# Substitutions in a minibinder against a DUF4440 domain-containing protein

Our target was a DUF4440 domain-containing protein from Pseudomonadota.

Target sequence: MQLSFWHWAICAALIAAPVQAGQEVGDYRSLPKDLAAAATAYDLAQFKSNRPELERLLADDYTLAGSSGKNQTKAEYIADAVAPGSKTSYVAISQQVTKVWPGGAVLGGMVDAKGYNHGKAFSIRARFVDVWAKRNGQWQVIFTQVNEAP

Starting minibinder: SEDDAKRLVKQLIEFLRDDNDDGGFDLEEAIRAVEKADSGSALEELLERLLRAIEKNDDDDDERRVFLAFIRAVLAYFEDDD

Predicted complex (target, then binder):
Amino acid sequence: MQLSFWHWAICAALIAAPVQAGQEVGDYRSLPKDLAAAATAYDLAQFKSNRPELERLLADDYTLAGSSGKNQTKAEYIADAVAPGSKTSYVAISQQVTKVWPGGAVLGGMVDAKGYNHGKAFSIRARFVDVWAKRNGQWQVIFTQVNEAP
Amino acid sequence: SEDDAKRLVKQLIEFLRDDNDDGGFDLEEAIRAVEKADSGSALEELLERLLRAIEKNDDDDDERRVFLAFIRAVLAYFEDDD
């Protein structure tokens, strides 16, 4: 309905972590250690709306594509993630997908998230994919596709 | 790397500070201990102290469950060192 509803759903779907059988945090044990650390840090940054960590872990050319039809830049995404009066209180990911190759990765799955958007409770389920790239020795997210599940 | 591990542990400790309920856990001492840590075992012990401090809280809310899951995920990061 409102633009904030779609952006809030996308923000809540940021937590790209937990795993198999609907766990709250991803199982990154099979990933290279540096990628696992980056993915965990990114998930925590999303859950706590940690602006400095989001700035570090999102690439400058980051794009978020969602169901609303307009893509978000890194700056737009971070502004939504740290918006006052909004918070994530629960996240769980299932059906985790991981693909890793030299210098890149896809980390995705199904996310269930709950929280508040400007004081209004929300609960949403979405499918997401984060594309990661290793640039100058640093893993960063370069692209996210997220769509609300039917 | 050890730098990645320290960053993760510091983020988890600072999560308590932002939550306004530290459960009696001395956050400043813990941050200093992370900075002084010279091994994965030292960081792992700090995480286990944090886990025990949080588990003493009997509230069963969603945010607490997610935070505990993050602590356990970071602990798993160190398991190959054991």

Every structure and binding effect here was computed, and would need experiments to confirm it.

## Gln11 to Leu and Ala73 to Val

Let's begin with the binder's Gln11, which lay in helix 1 against target Glu53, and its Ala73, which lay in helix 4 against target Val25. They became leucine and valine.

The predicted effect on binding was highly favorable, and this variant replaced the starting design as our reference, the best design so far. Leu11 kept Glu53 and also reached target Ala41 and Leu44, while Val73 brushed target Val25, Gly26, Tyr28 and Thr40. The binder's Arg7 gained a salt bridge to Glu53. Leucine plausibly suited that nonpolar patch better than an amide did, but we couldn't divide the credit.

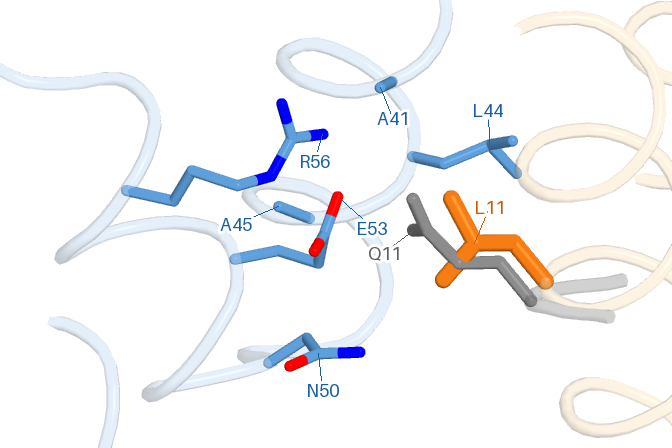
Gln11 to Leu near target Ala41, Leu44 and Glu53, with the old side chain gray, the new one orange and the target's residues blue. Throughout, dashed lines are the polar contacts of just the one model drawn; some don't hold up in repeat predictions, and the text doesn't count them.

## Val73 to Tyr

That lightly touching Val73 next became tyrosine.

What happened to predicted binding was that it fell sharply, so valine stayed. The complex had no reliable pose from which to read contacts. A site that accepted alanine and valine probably lacked room for an aromatic ring.

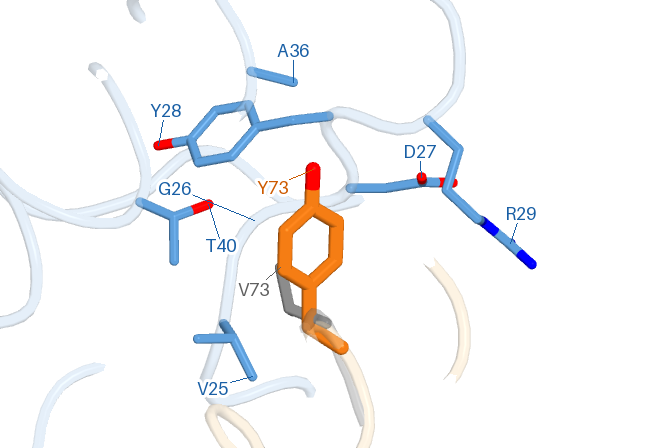
Val73 to Tyr, with target Val25, Gly26, Tyr28 and Thr40.

## Arg7 to Ser and Leu8 to Trp

Back in helix 1, Arg7 paired with target Glu53 and lay against the like-charged Arg56. Leu8 rested on target Ala37, Thr40 and Ala41. They became serine and tryptophan.

The consequence was much weaker predicted binding, and both were dropped. No dependable pose emerged. Serine could not make the salt bridge, and tryptophan may have been too bulky against the target's helix; either could have been responsible.

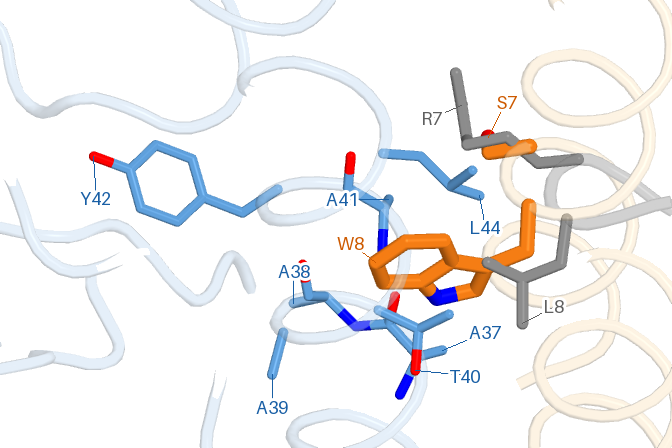
Arg7 to Ser and Leu8 to Trp, overlaid on the reference's pose near target Ala37, Thr40 and Ala41.

## Asp80 to Ala

In the binder's tail, Asp80 became alanine. It had paired with target Lys33 in the starting design, but had no stable partner in the reference.

The computed effect was favorable, and this became the reference. Ala80 made a backbone hydrogen bond to Lys33, and Val73 settled against target Thr40. Perhaps shedding an unpaired charge from this acidic tail let its backbone approach more closely.

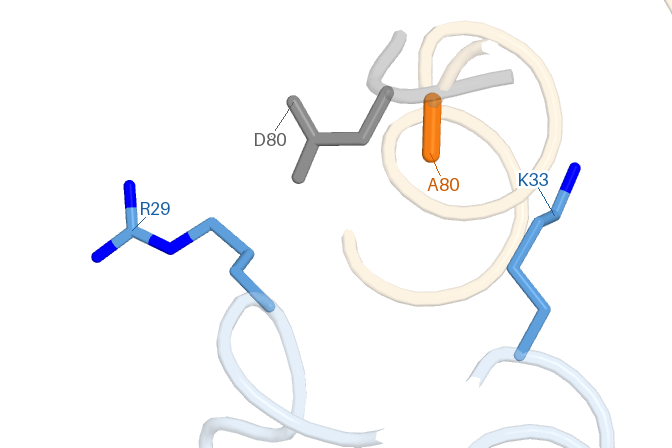
Asp80 to Ala, with target Arg29 and Lys33.

## Glu14 to Gln and Asp62 to Glu

Here Glu14, in helix 1 and without a lasting target contact, became glutamine. Asp62, in helix 4 against target Tyr90, became glutamate.

Predicted binding went down steeply, and the reference stood. Gln14 found no partner, while Glu62 kept Tyr90 and added a salt bridge to target Lys114. But notice what went missing: Leu11 lost target Ala41, and Val73 lost target Thr40. The pair may have shifted the binder, costing more in packing than the bridge repaid.

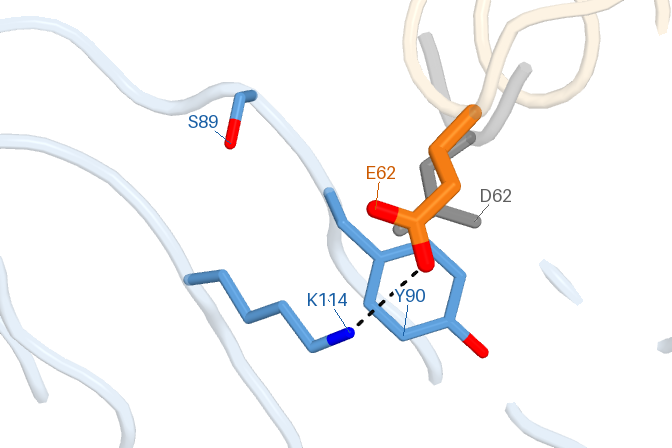
Asp62 to Glu, with target Ser89, Tyr90 and Lys114.

## Ala69 to Gly

Ala69, in helix 4, sat against target Glu24 and Val25. Changing it to glycine removed just a methyl group.

The result was greatly weakened binding in the prediction, so alanine stayed. Gly69 only grazed those two residues. The methyl likely filled a useful space, and glycine's flexibility may also have destabilized the helix.

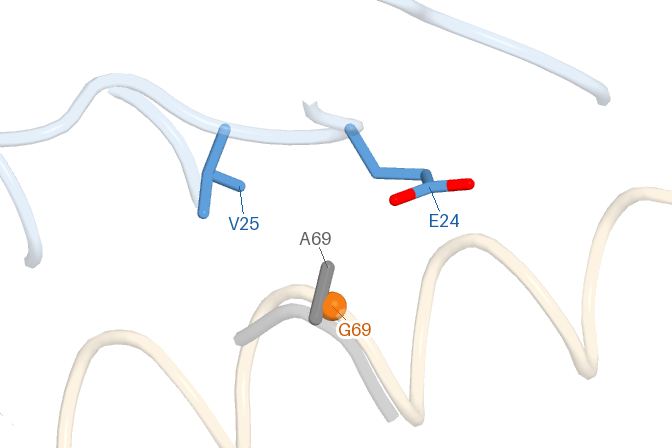
Ala69 to Gly, with target Glu24 and Val25.

## Asp19 to Glu

Asp19, in helix 1, had no consistent target contact at this stage. It was lengthened to glutamate.

The predicted effect was about neutral, and the reference was unchanged. Glu19 did form a salt bridge with target Lys48. Such bridges, when exposed, often yield little, because both charges are already well served by water.

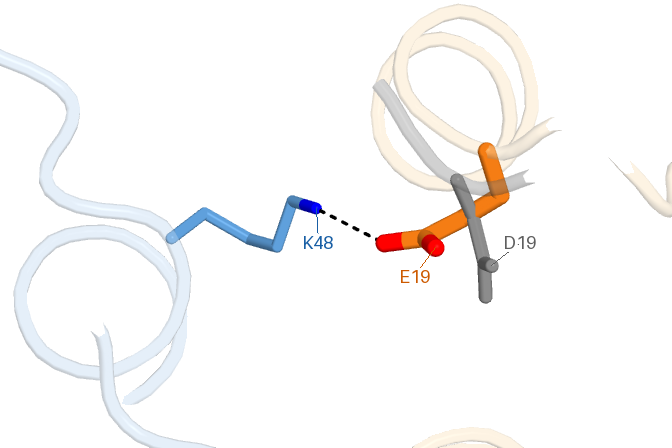
Asp19 to Glu, with target Lys48.

## Phe15 to Trp and Tyr77 to Trp

Now two of the binder's aromatics became tryptophan. Phe15, in helix 1, covered target Leu44, Phe47 and Lys48. Tyr77, in helix 4, lay against target Lys33 and Ala37, with a backbone hydrogen bond to Lys33.

Binding was predicted to go down, and neither was kept. Trp15 held the same partners, whereas Trp77 lay on target Ala36 and Ala37 and gave up Lys33. The binder's Phe70 traded target Phe47 for Thr40, Leu11 lost Ala41, and Val73 lost Thr40. One or both larger rings seemed to have disturbed the fit.

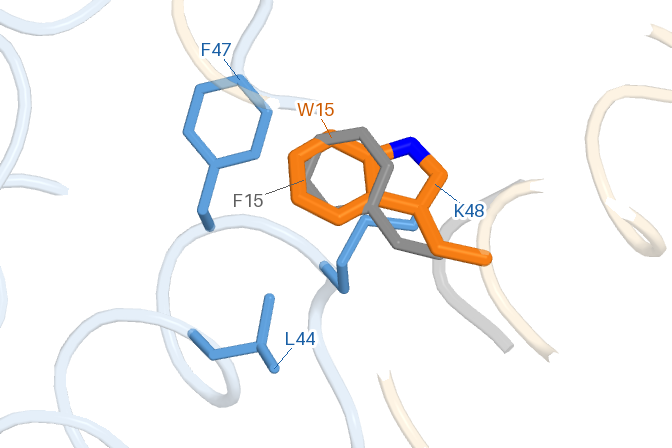
Phe15 to Trp, with target Leu44, Phe47 and Lys48.

## Leu11 to Met and Phe70 to Leu

Leu11 contacted target Ala41, Leu44 and Glu53, while Phe70, in helix 4, spanned target Val25, Asp43, Leu44 and Phe47. They became methionine and leucine.

The consequence was severely weakened predicted binding, and the reference stood. The binder could not be placed with confidence. Both substitutions were hydrophobic, so shape probably mattered: leucine might have underfilled the ring's place, or flexible methionine might have fitted less snugly.

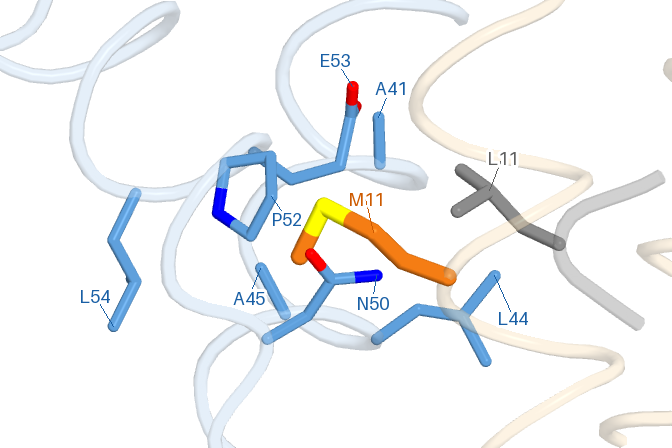
Leu11 to Met, overlaid on the reference's pose near target Ala41, Leu44 and Glu53.

## Ala5 to Gly and Asp81 to Pro

Ala5, early in helix 1, had no persistent target contact and became glycine. Asp81, in the tail, only skimmed target Lys33 and became proline.

The predicted effect was favorable, and this variant became the reference. Gly5 still had no partner, and Pro81 still skimmed Lys33, so the contacts didn't explain the gain. Proline might have steadied the tail, but neither substitution was tried alone.

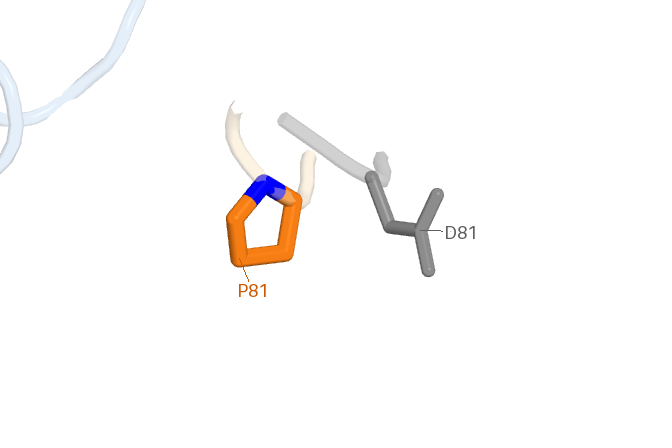
Asp81 to Pro, with no target residue near enough to be drawn.

## Leu12 to Phe

Leu12, in helix 1, nestled against target Leu44. It became phenylalanine.

What happened to computed binding was that it dropped a long way, so leucine stayed. Although larger, Phe12 made only glancing contact with Leu44. Presumably the flat, rigid ring couldn't sit where the branched chain had.

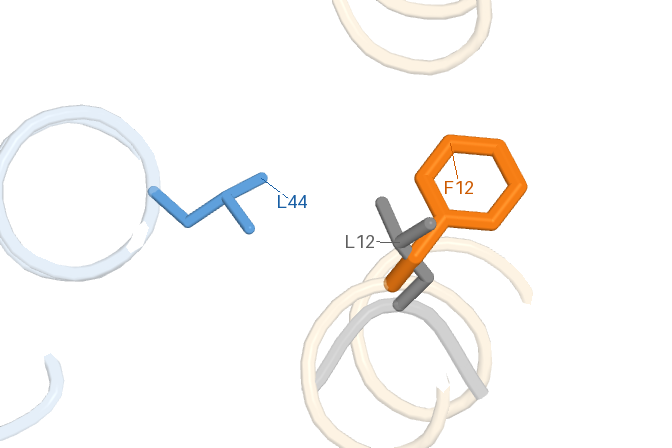
Leu12 to Phe, with target Leu44.

## Glu14 to Asp and Asp19 to Glu

These two helix 1 acids swapped identities. Glu14 still had no regular partner, but in the current reference Asp19 formed a salt bridge with target Lys48.

The outcome was roughly preserved binding in the prediction, and neither was adopted. Asp14 stayed unpaired, Glu19 kept the bridge, and Val73 lost target Val25. With both charges conserved, chain length appeared to matter little here.

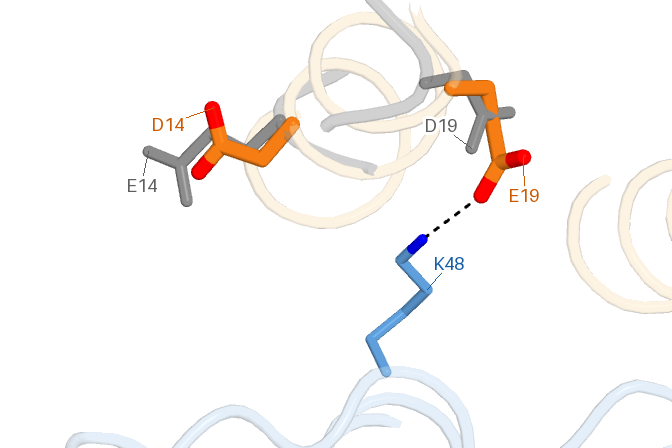
Asp19 to Glu and Glu14 to Asp, with target Lys48.

## Ser41 to Ala and Arg65 to Lys

The binder's Ser41, in helix 3, became alanine, and its Arg65, in helix 4, became lysine. Neither had a firm target contact in the reference.

The computed effect was essentially neutral, so the reference stood. The new alanine found no partner, and Lys65 just reached target Glu24. Mild substitutions outside the main contact surface probably had little to disturb.

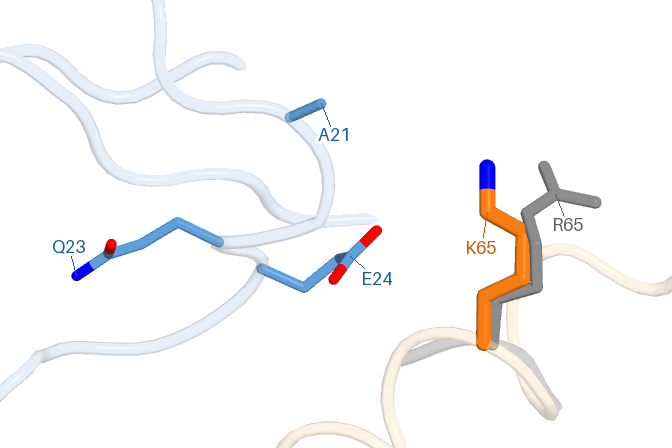
Arg65 to Lys, with target Ala21, Gln23 and Glu24.

## Phe78 to Gln

Phe78, late in helix 4, had only a faint contact with target Lys33. It became glutamine.

Predicted binding fell heavily, and phenylalanine stayed. There was no trustworthy pose, and so faint a contact hardly explained that. The ring may instead have supported the binder's own fold.

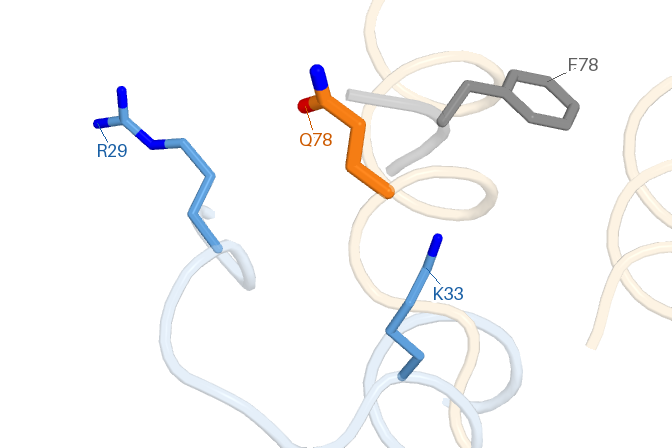
Phe78 to Gln, overlaid on the reference's pose near target Arg29 and Lys33.

## Asp82 to Glu

The binder's C-terminal Asp82 formed a salt bridge with target Lys33. It became glutamate.

The consequence was weaker predicted binding, so aspartate stayed. Glu82 kept the bridge, leaving no explanation in the contacts, though a longer side chain may cost more to hold still.

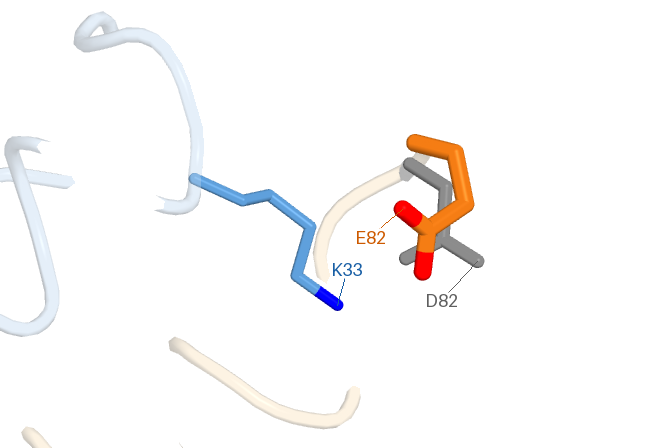
Asp82 to Glu, with target Lys33.

## Arg64 to Met and Ala76 to Ile

In helix 4, Arg64 had no sustained target contact and became methionine. Ala76 rested against target Arg29 and became isoleucine.

The predicted effect was strongly unfavorable, and both were dropped. Met64 found no partner, and Ile76 stayed against Arg29, but Val73 lost target Thr40. Isoleucine's bulk may have nudged the helix away, or losing arginine may have unsettled the binder itself.

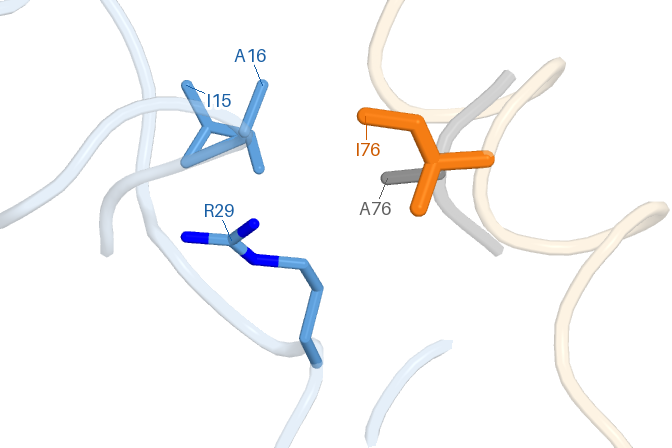
Ala76 to Ile, with target Ile15, Ala16 and Arg29.

## What this target wanted from a binder

The best design carried Ala5 to Gly, Gln11 to Leu, Ala73 to Val, Asp80 to Ala and Asp81 to Pro. Its interface was confidently modelled, and its predicted binding was far better than the starting design's.

Final minibinder: SEDDGKRLVKLLIEFLRDDNDDGGFDLEEAIRAVEKADSGSALEELLERLLRAIEKNDDDDDERRVFLAFIRVVLAYFEAPD

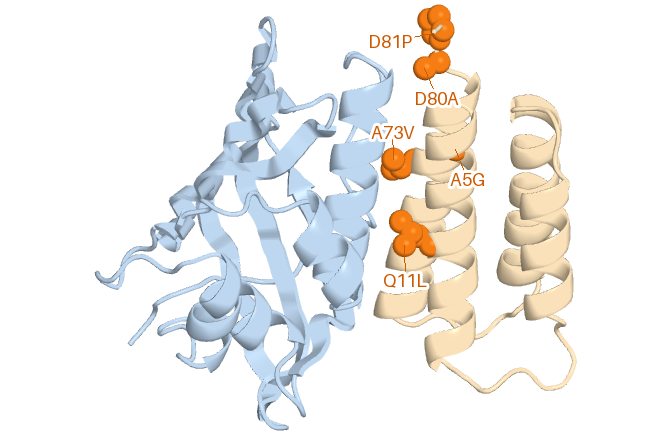
The whole final complex, with the target pale blue, the binder pale orange and side chains that differ from the start as orange spheres.

So what did the predictions favor? Above all, closely fitted nonpolar side chains on helices 1 and 4. The binder's Leu8, Leu11, Leu12 and Phe15 covered the target helix bearing Ala37, Ala41 and Leu44. Its Val66 and Phe70 met target Phe47, its small Ala69 and Val73 met target Val25, and its Ala76 met target Arg29. Several of these were changed only in pairs, and Val66 never, so their individual needs remained less certain.

Around that core, the favored design used polar contacts. The binder's Arg7 paired with target Glu53, and an acid at binder position 19 with target Lys48. Its Glu63, never varied, bridged target Lys48 and Lys87 and made a backbone hydrogen bond to Ser89. Target Lys33 was held by the backbone of Tyr77 and Ala80 and by Asp82, where the shorter acid was preferred.

The predictions argued against aromatic rings at binder positions 12 and 73, glycine at 69 and glutamine at 78. More tentatively, they discouraged added bulk at 8, 15, 76 and 77. A new salt bridge never brought a predicted gain by itself, and designs generally fared best when the nonpolar packing stayed intact.